# Reading a minibinder's interface with a Tdi1 immunity protein

The target is a T6SS immunity protein with a Tdi1 domain, from Gammaproteobacteria: MKDQPDMTRLPIAISAFGLVFYYRLLSEDGDEDISFIDPHNSDIGVTAWSLTDFFNDWICDDEIIEQFLEKSALAKAQTQYGKLADNQMYCYLPALRLGGRASDLNLDKGDAAIHLDFLYQLAVNN

The starting binder has 64 residues: QKYFPDLLKKFILEGLFNKSAKKKEIIPVEANGATLYLIFNVYEGKEEEAEKMKEKIIKAIEKR

Here is the predicted structure of the unmutated complex.
């Protein structure tokens, strides 16, 4: 209840730029989906209707890889700023919610939890 | 729009980065030149559930 994680709504993955993917158990019969949260644009949605479809179909699509995993930006970010440590993400400077532009690729490497909390604070104060 | 901040807070406070997790494992998965970072948290009292979820995810990846 309190302080216990909700195993029916469980984050399972993050992109290098802070997109969060999470598992949802939708019924006791085992209906499920994988959804995403985009903290930069206040966007949410369903990606796939099973773990198998997510990993074998959705994340294998070249357009999805470019759009959601930002393949081109990731390659440039790794060259310019170095690889991420385990708990890091690339952070836009300024944050996109504050007027930053993703195409500028002006980044810092930062703790993902701290930066996602910062983006949450920006969303609340919007 | 107001719904979104509550969702993000839930995942930070109750999920992906919960400080009460006993063990955390991060596994990078390559997707055609991009990277997805799987995060497996093990919470006290939820160890079996965490292992079952990890097994489901690993099996889904291996079916490829």
């Amino acid at each position: 209840m309190k302080d216990q994680p909700d195993m029916t709504r469980l984050p399972i993955a993050i992109s290098a730029f802070g997109l969060v993917f999470y598992y949802r158990l939708l019924s006791e019969d085992g209906d499920e989906d994988i959804s995403f949260i985009d903290p930069h644009n206040s966007d949410i949605g369903v990606t796939a209707w099973s773990l198998t479809d997510f990993f074998n179909d959705w994340i294998c699509d070249d357009e999805i890889i470019e759009q959601f995993l930002e393949k081109s930006a990731l390659a440039k970010a790794q060259t310019q700023y170095g690889k991420l440590a385990d708990n890091q993400m690339y952070c836009y400077l300024p944050a996109l919610r504050l007027g930053g532009r993703a195409s500028d690729l002006n980044l810092d490497k930062g703790d993902a939890a701290i930066h996602l909390d910062f983006l949450y604070q920006l969303a609340v104060n919007n | 729009q107001k719904y979104f901040p509550d969702l993000l807070k839930k995942f930070i406070l109750e999920g992906l980065f919960n400080k009460s997790a006993k063990k955390k494992e991060i596994i990078p998965v390559e997707a055609n030149g991009a990277t997805l970072y799987l995060i497996f948290n093990v919470y006290e009292g939820k160890e079996e559930e965490a292992e079952k979820m990890k097994e489901k995810i690993i099996k889904a990846i291996e079916k490829r």

The binder's first helix lies along a largely nonpolar target surface that includes Ile37, Leu116 and Tyr120. Its second strand pairs with the target's backbone at Ile12 and Ile14, and its second helix rests on the target's Leu51 and Phe55.

All structures and outcomes here are computer predictions, and real binding may differ. Each mutant is compared with the baseline, the best design so far. Changed residues always belong to the binder, and the partners they touch belong to the target.

## The first helix and its surroundings

Leu13 has no steady partner, while Leu38 rests on the target's Phe55. What do Leu13 to Tyr and Leu38 to Ala do to binding?

Predicted binding becomes stronger, and this mutant becomes the baseline. Tyr13 hydrogen-bonds to the target's Asp117, while Ala38 only grazes Ile12 and Ala13. Either the new bond or reduced crowding could be responsible.

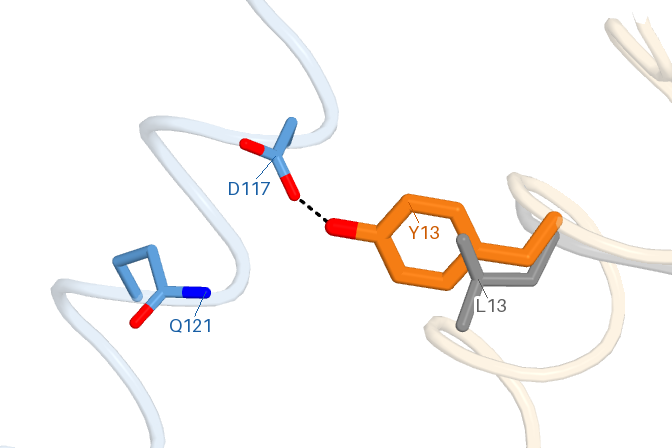
Leu13 to Tyr, with the old side chain gray, the new one orange, and the target's Asp117 and Gln121 blue. Only one of the repeated predictions is pictured each time, with dashes for its possible hydrogen bonds; a bond that most other predictions lack is treated as absent in the text.

Glu14 skims the target's Lys2 through Pro5, and Gly15 skims Pro11. Would you expect Glu14 to Trp with Gly15 to Ser to strengthen, weaken or preserve binding?

They preserve it, by this estimate. Trp14 meets Asp3 and Ser15 meets Pro11, apparently adding too little to displace the baseline.

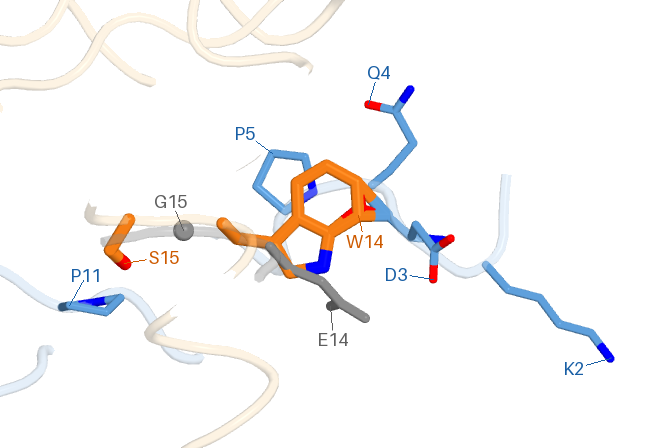
Glu14 to Trp and Gly15 to Ser, near the target's Asp3 and Pro11.

Ser20 hydrogen-bonds to the target's Asp3, and Glu62 has no lasting contact. Do Ser20 to Gly and Glu62 to Lys affect binding?

They don't appear to, in the prediction. Neither new residue engages the target, and the binder's Asn18 also releases Asp3, suggesting that these polar links are dispensable.

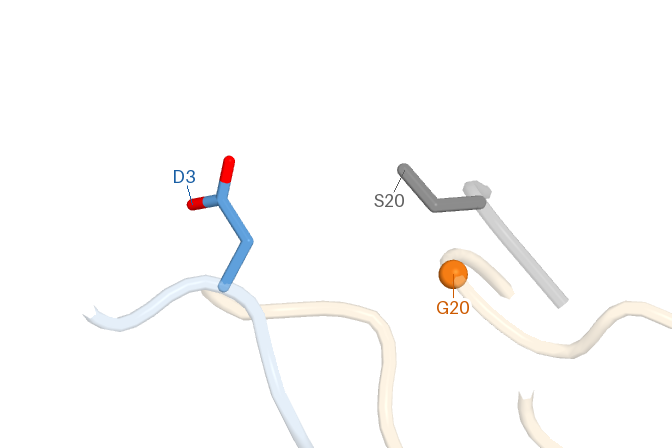
Ser20 to Gly, beside the target's Asp3.

## The turn between the strands and the second helix

Asn32 touches the target's Ile65 and forms hydrogen bonds with Cys60 and Lys71. Ile57 nestles among Ile12, Leu51 and Phe55. Are Asn32 to Leu and Ile57 to Gln bad news?

Yes, predicted binding suffers badly, and no reliable bound arrangement emerges. Leucine cannot hydrogen-bond through its side chain, and glutamine brings a polar amide to an oily patch. Either could be costly.

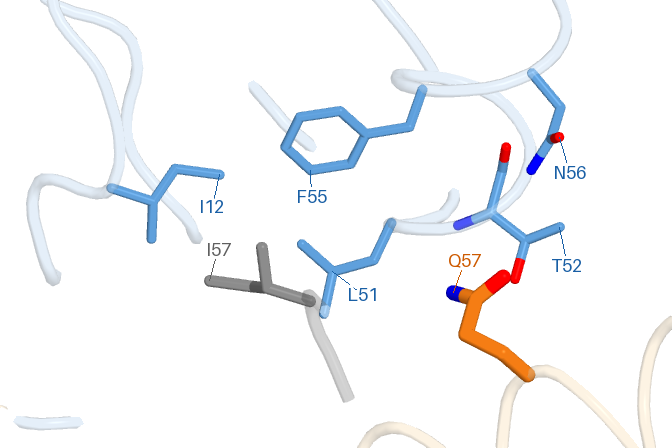
Ile57 to Gln, laid onto the earlier pose, with the target's Ile12, Leu51 and Phe55.

Gly33 brushes the target's Lys71. Arg64 lies against Phe55 and Asn56, bonding to the latter through its own backbone. What follows from Gly33 to Leu and Arg64 to Phe?

Modelled binding becomes much weaker, with the binder's placement uncertain. The turn may need glycine's flexibility, or the chain's end may need arginine's polar group.

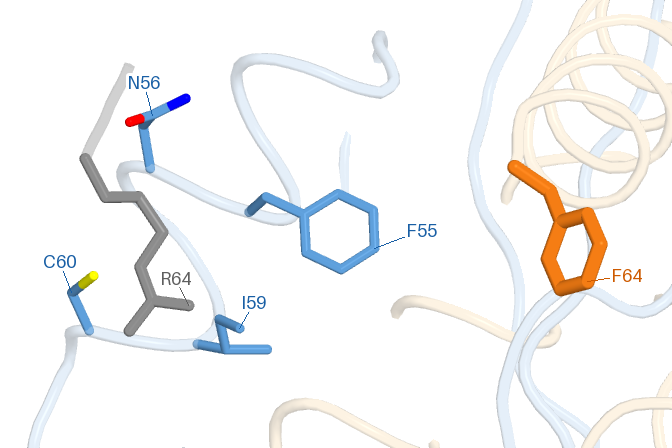
Arg64 to Phe, laid onto the earlier pose, with the target's Phe55 and Asn56.

Ala34 sits against the target's Leu69 and Lys71, and Arg64 against Phe55 and Asn56. What is your estimate for Ala34 to Lys with Arg64 to Lys?

They weaken binding sharply, by this estimate, leaving no dependable pose. Lys34 could crowd its neighbors and repel Lys71. Lys64 keeps arginine's charge but not its shape, so it may also contribute.

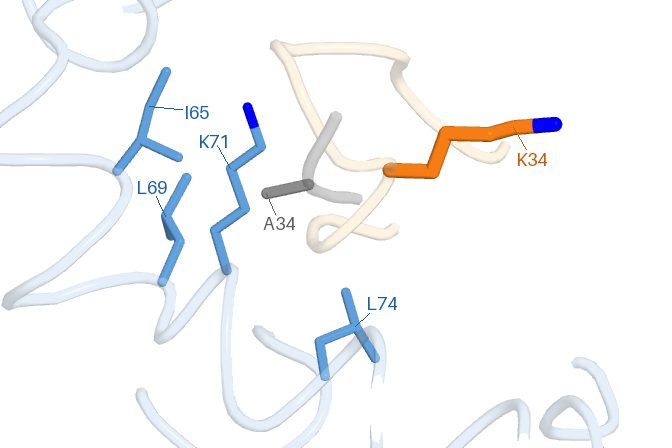
Ala34 to Lys, near the target's Leu69 and Lys71.

## Along the two helices

Tyr13 bonds to the target's Asp117, and Met53 leans on Tyr23. Is binding affected by Tyr13 to Leu and Met53 to Leu?

It doesn't seem to be, as modelled. The Asp117 bond disappears, while Leu53 keeps the Tyr23 contact, plausibly because it is similarly sized and nonpolar.

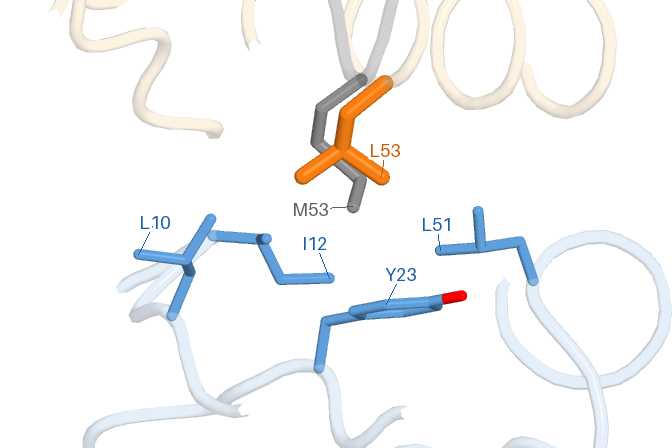
Met53 to Leu, near the target's Leu10, Tyr23 and Leu51.

Asn18 hydrogen-bonds to the backbone of the target's Asp3, and Tyr13 to Asp117. Do Asn18 to Ser and Tyr13 to Leu spell trouble?

No, the prediction is neutral. Both bonds vanish, so neither looks essential. This hints that Ala38 contributed to the earlier gain, though it is never tested alone.

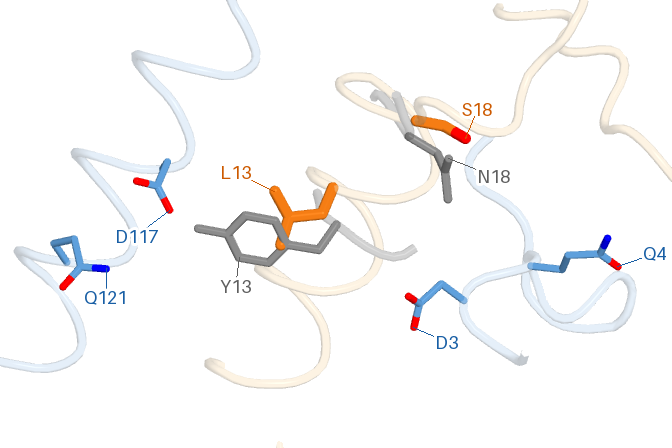
Asn18 to Ser and Tyr13 to Leu, with the target's Asp3 and Asp117.

Starting again from Tyr13 on the target's Asp117 and Glu14 skimming its N-terminus, what consequence do Tyr13 to Leu and Glu14 to Phe have?

Essentially none; predicted binding holds. Leu13 loses the bond and Phe14 reaches Asp3. As with tryptophan, a ring seems to gain little against this polar stretch.

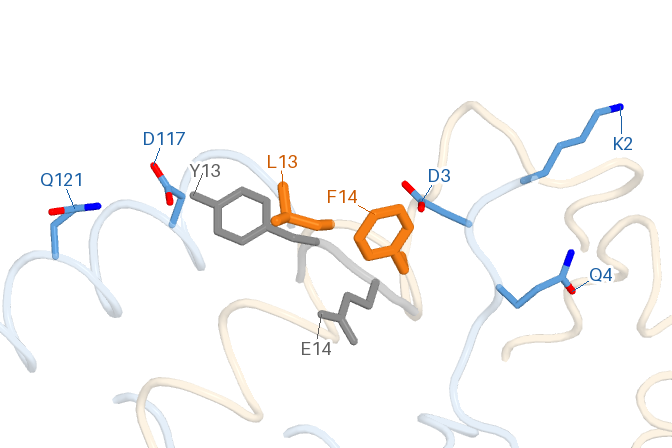
Glu14 to Phe and Tyr13 to Leu, with the target's Asp3, Gln4 and Asp117.

Glu49 touches the target's Met7, and Glu14 lies loosely by Asp3. Do Glu14 to Leu and Glu49 to Phe strengthen, weaken or preserve binding?

They preserve it, by this estimate. Leu14 touches Asp3, and Phe49 covers Met7 and Leu10. The binder's Lys10 loses a salt bridge to Asp6, which might offset the added nonpolar contact.

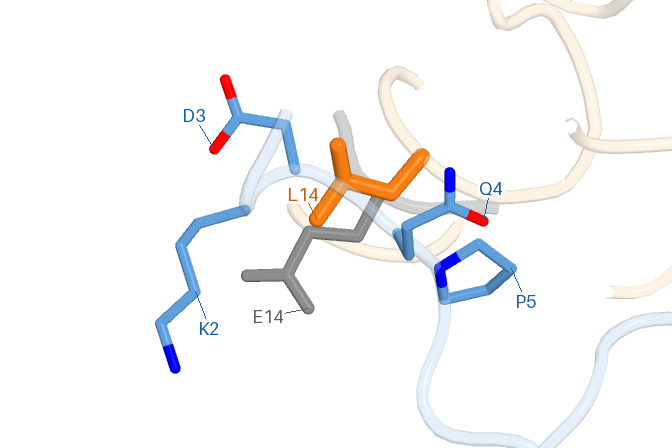
Glu14 to Leu, beside the target's Lys2 through Pro5.

Lys19 has no regular partner, and Glu14 only skirts the target's N-terminus. Do Glu14 to Asp and Lys19 to Phe make a difference?

The prediction shows no real difference. Asp14 just brushes Pro5 and Phe19 just brushes Ala113, probably too lightly to matter.

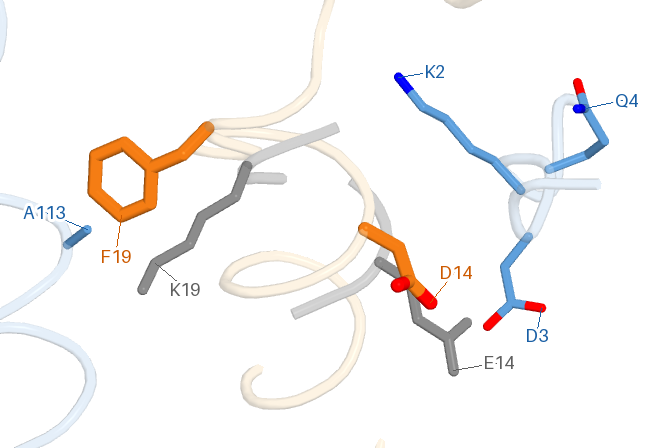
Glu14 to Asp and Lys19 to Phe, with the target's Asp3, Gln4 and Ala113.

Ile61 rests on the target's Phe55, while Glu14 hovers near Asp3. Are Glu14 to Arg and Ile61 to Leu bad news?

No, very good news: predicted binding rises greatly, and this mutant becomes the baseline. Arg14 lies against Asp3 and Gln4, Leu61 keeps Phe55, and the binder's Val29 and Ala31 now reach Phe55 and Ile65, respectively. A positive charge may suit Asp3 better than the other residues tried, or leucine may fit Phe55 better. The two effects cannot be separated.

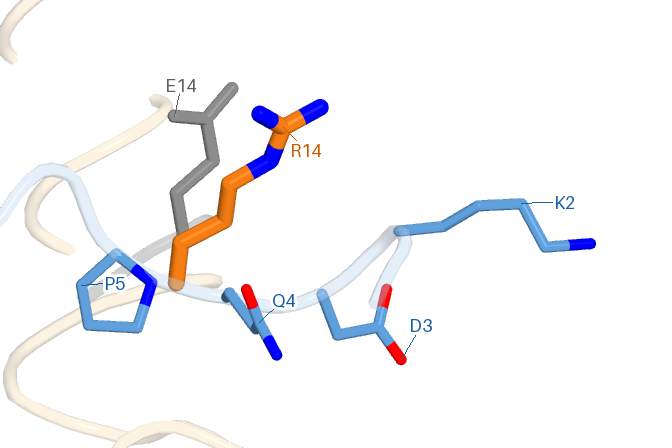
Glu14 to Arg, beside the target's Lys2, Asp3, Gln4 and Pro5.

## The first strand, the loops and the first helix

Lys24 grazes the target's Asn87, and Tyr43 covers Pro5 and Leu10. What do Lys24 to Gln and Tyr43 to Met mean for binding?

Predicted binding becomes far weaker. Gln24 still grazes Asn87, but Met43 loses Leu10, and the first helix gives up contacts with Asp38 and Pro39. The missing ring is a plausible cause, though unproven.

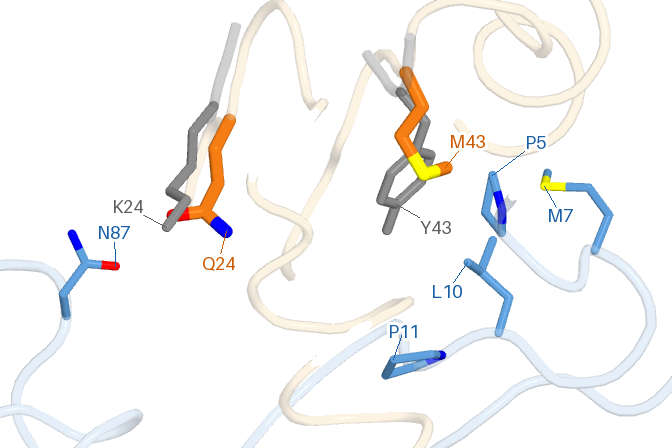
Tyr43 to Met and Lys24 to Gln, with the target's Pro5, Leu10 and Asn87.

Phe4 is enclosed by target residues including Ile37, Pro39, Ile44 and Ala123, and Asn18 bonds to Asp3. How would you expect Phe4 to Tyr with Asn18 to Met to fare?

Binding weakens greatly, by this estimate. The binder shifts, Tyr4 has no steady contact, and Met18 merely skims Ala113. Since serine is tolerated at position 18, the likelier explanation is that the pocket cannot accommodate tyrosine's hydroxyl.

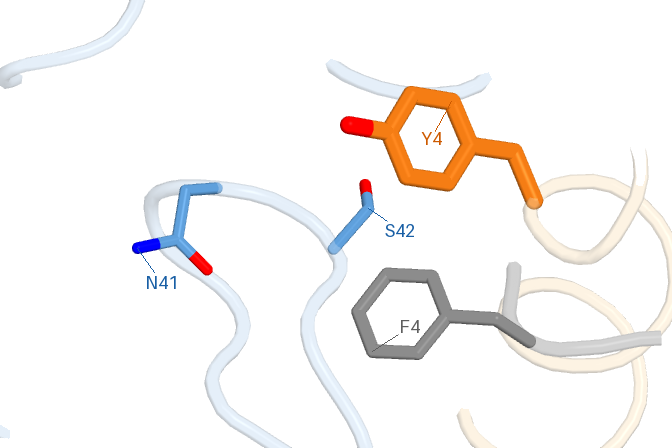
Phe4 to Tyr, with the old binder laid onto the new pose, near the target's Asn41 and Ser42.

Gly15 lies close to the target's Pro11, and Ile26 touches Asp86. Do Gly15 to Asp and Ile26 to Thr affect binding?

They seem to: modelled binding falls steeply. Asp15 finds no partner, and Thr26 leaves Asp86, only grazing Asn87. Serine is tolerated at position 15, so aspartate's charge or extra size may be the problem, as may the loss of isoleucine's bulk.

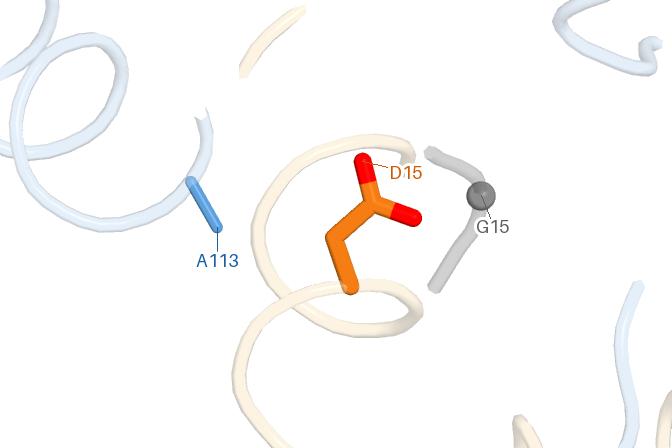
Gly15 to Asp, with the old binder laid onto the new pose, near the target's Ala113.

Phe17 lies on the target's Ala112 and Ala113, and Lys24 brushes Asn87. Are Phe17 to Tyr and Lys24 to Thr unwelcome?

Yes, predicted binding suffers heavily. Tyr17 keeps only Ala113, and Thr24 loses touch with the target. A hydroxyl may suit the alanine patch poorly. However, both mutants lacking Lys24 fare badly, so it may matter in a way its faint contact does not explain.

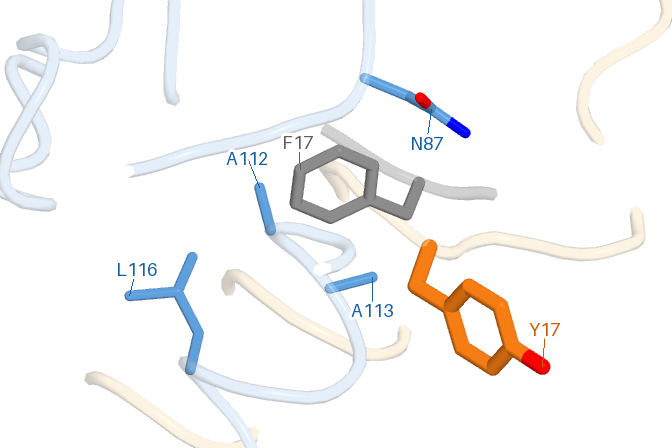
Phe17 to Tyr, near the target's Asn87, Ala112, Ala113 and Leu116.

## What this target wants

The best design carries Leu13 to Tyr, Glu14 to Arg, Leu38 to Ala and Ile61 to Leu, and is predicted to bind far better than the start: QKYFPDLLKKFIYRGLFNKSAKKKEIIPVEANGATLYAIFNVYEGKEEEAEKMKEKIIKALEKR

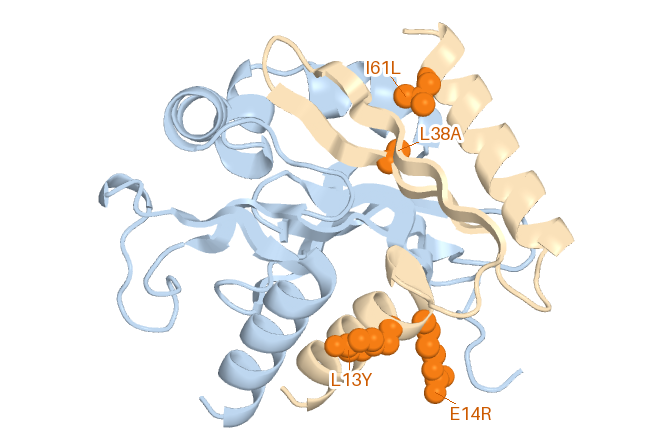
The final complex, with the target pale blue, the binder pale orange and the changed side chains as orange spheres.

The predictions favor a nonpolar face on the binder's first helix, with phenylalanines at 4, 11 and 17. The binder's Tyr37 and Ile39 pair with the target's strand through their backbones, Leu36 lies against the target's Phe21 and Phe54, and the binder's Ile57 and Leu61 cover the patch around the target's Phe55. Positions 11, 36, 37 and 39 are untested, so their importance is inferred from contacts.

The predictions also favor Arg14 with Leu61, and Tyr13 with Ala38, although Tyr13's hydrogen bond looks optional. They support keeping the binder's compact Asn32–Gly33–Ala34 turn, along with Lys24, Ile26, Tyr43 and Arg64. Binder positions 19, 20, 49 and 62 appear tolerant.

Because changes come in pairs, the warnings are provisional: avoid hydroxyls on the rings at 4 and 17, aspartate at 15, a polar side chain at 57, and bulk at 33 or 34.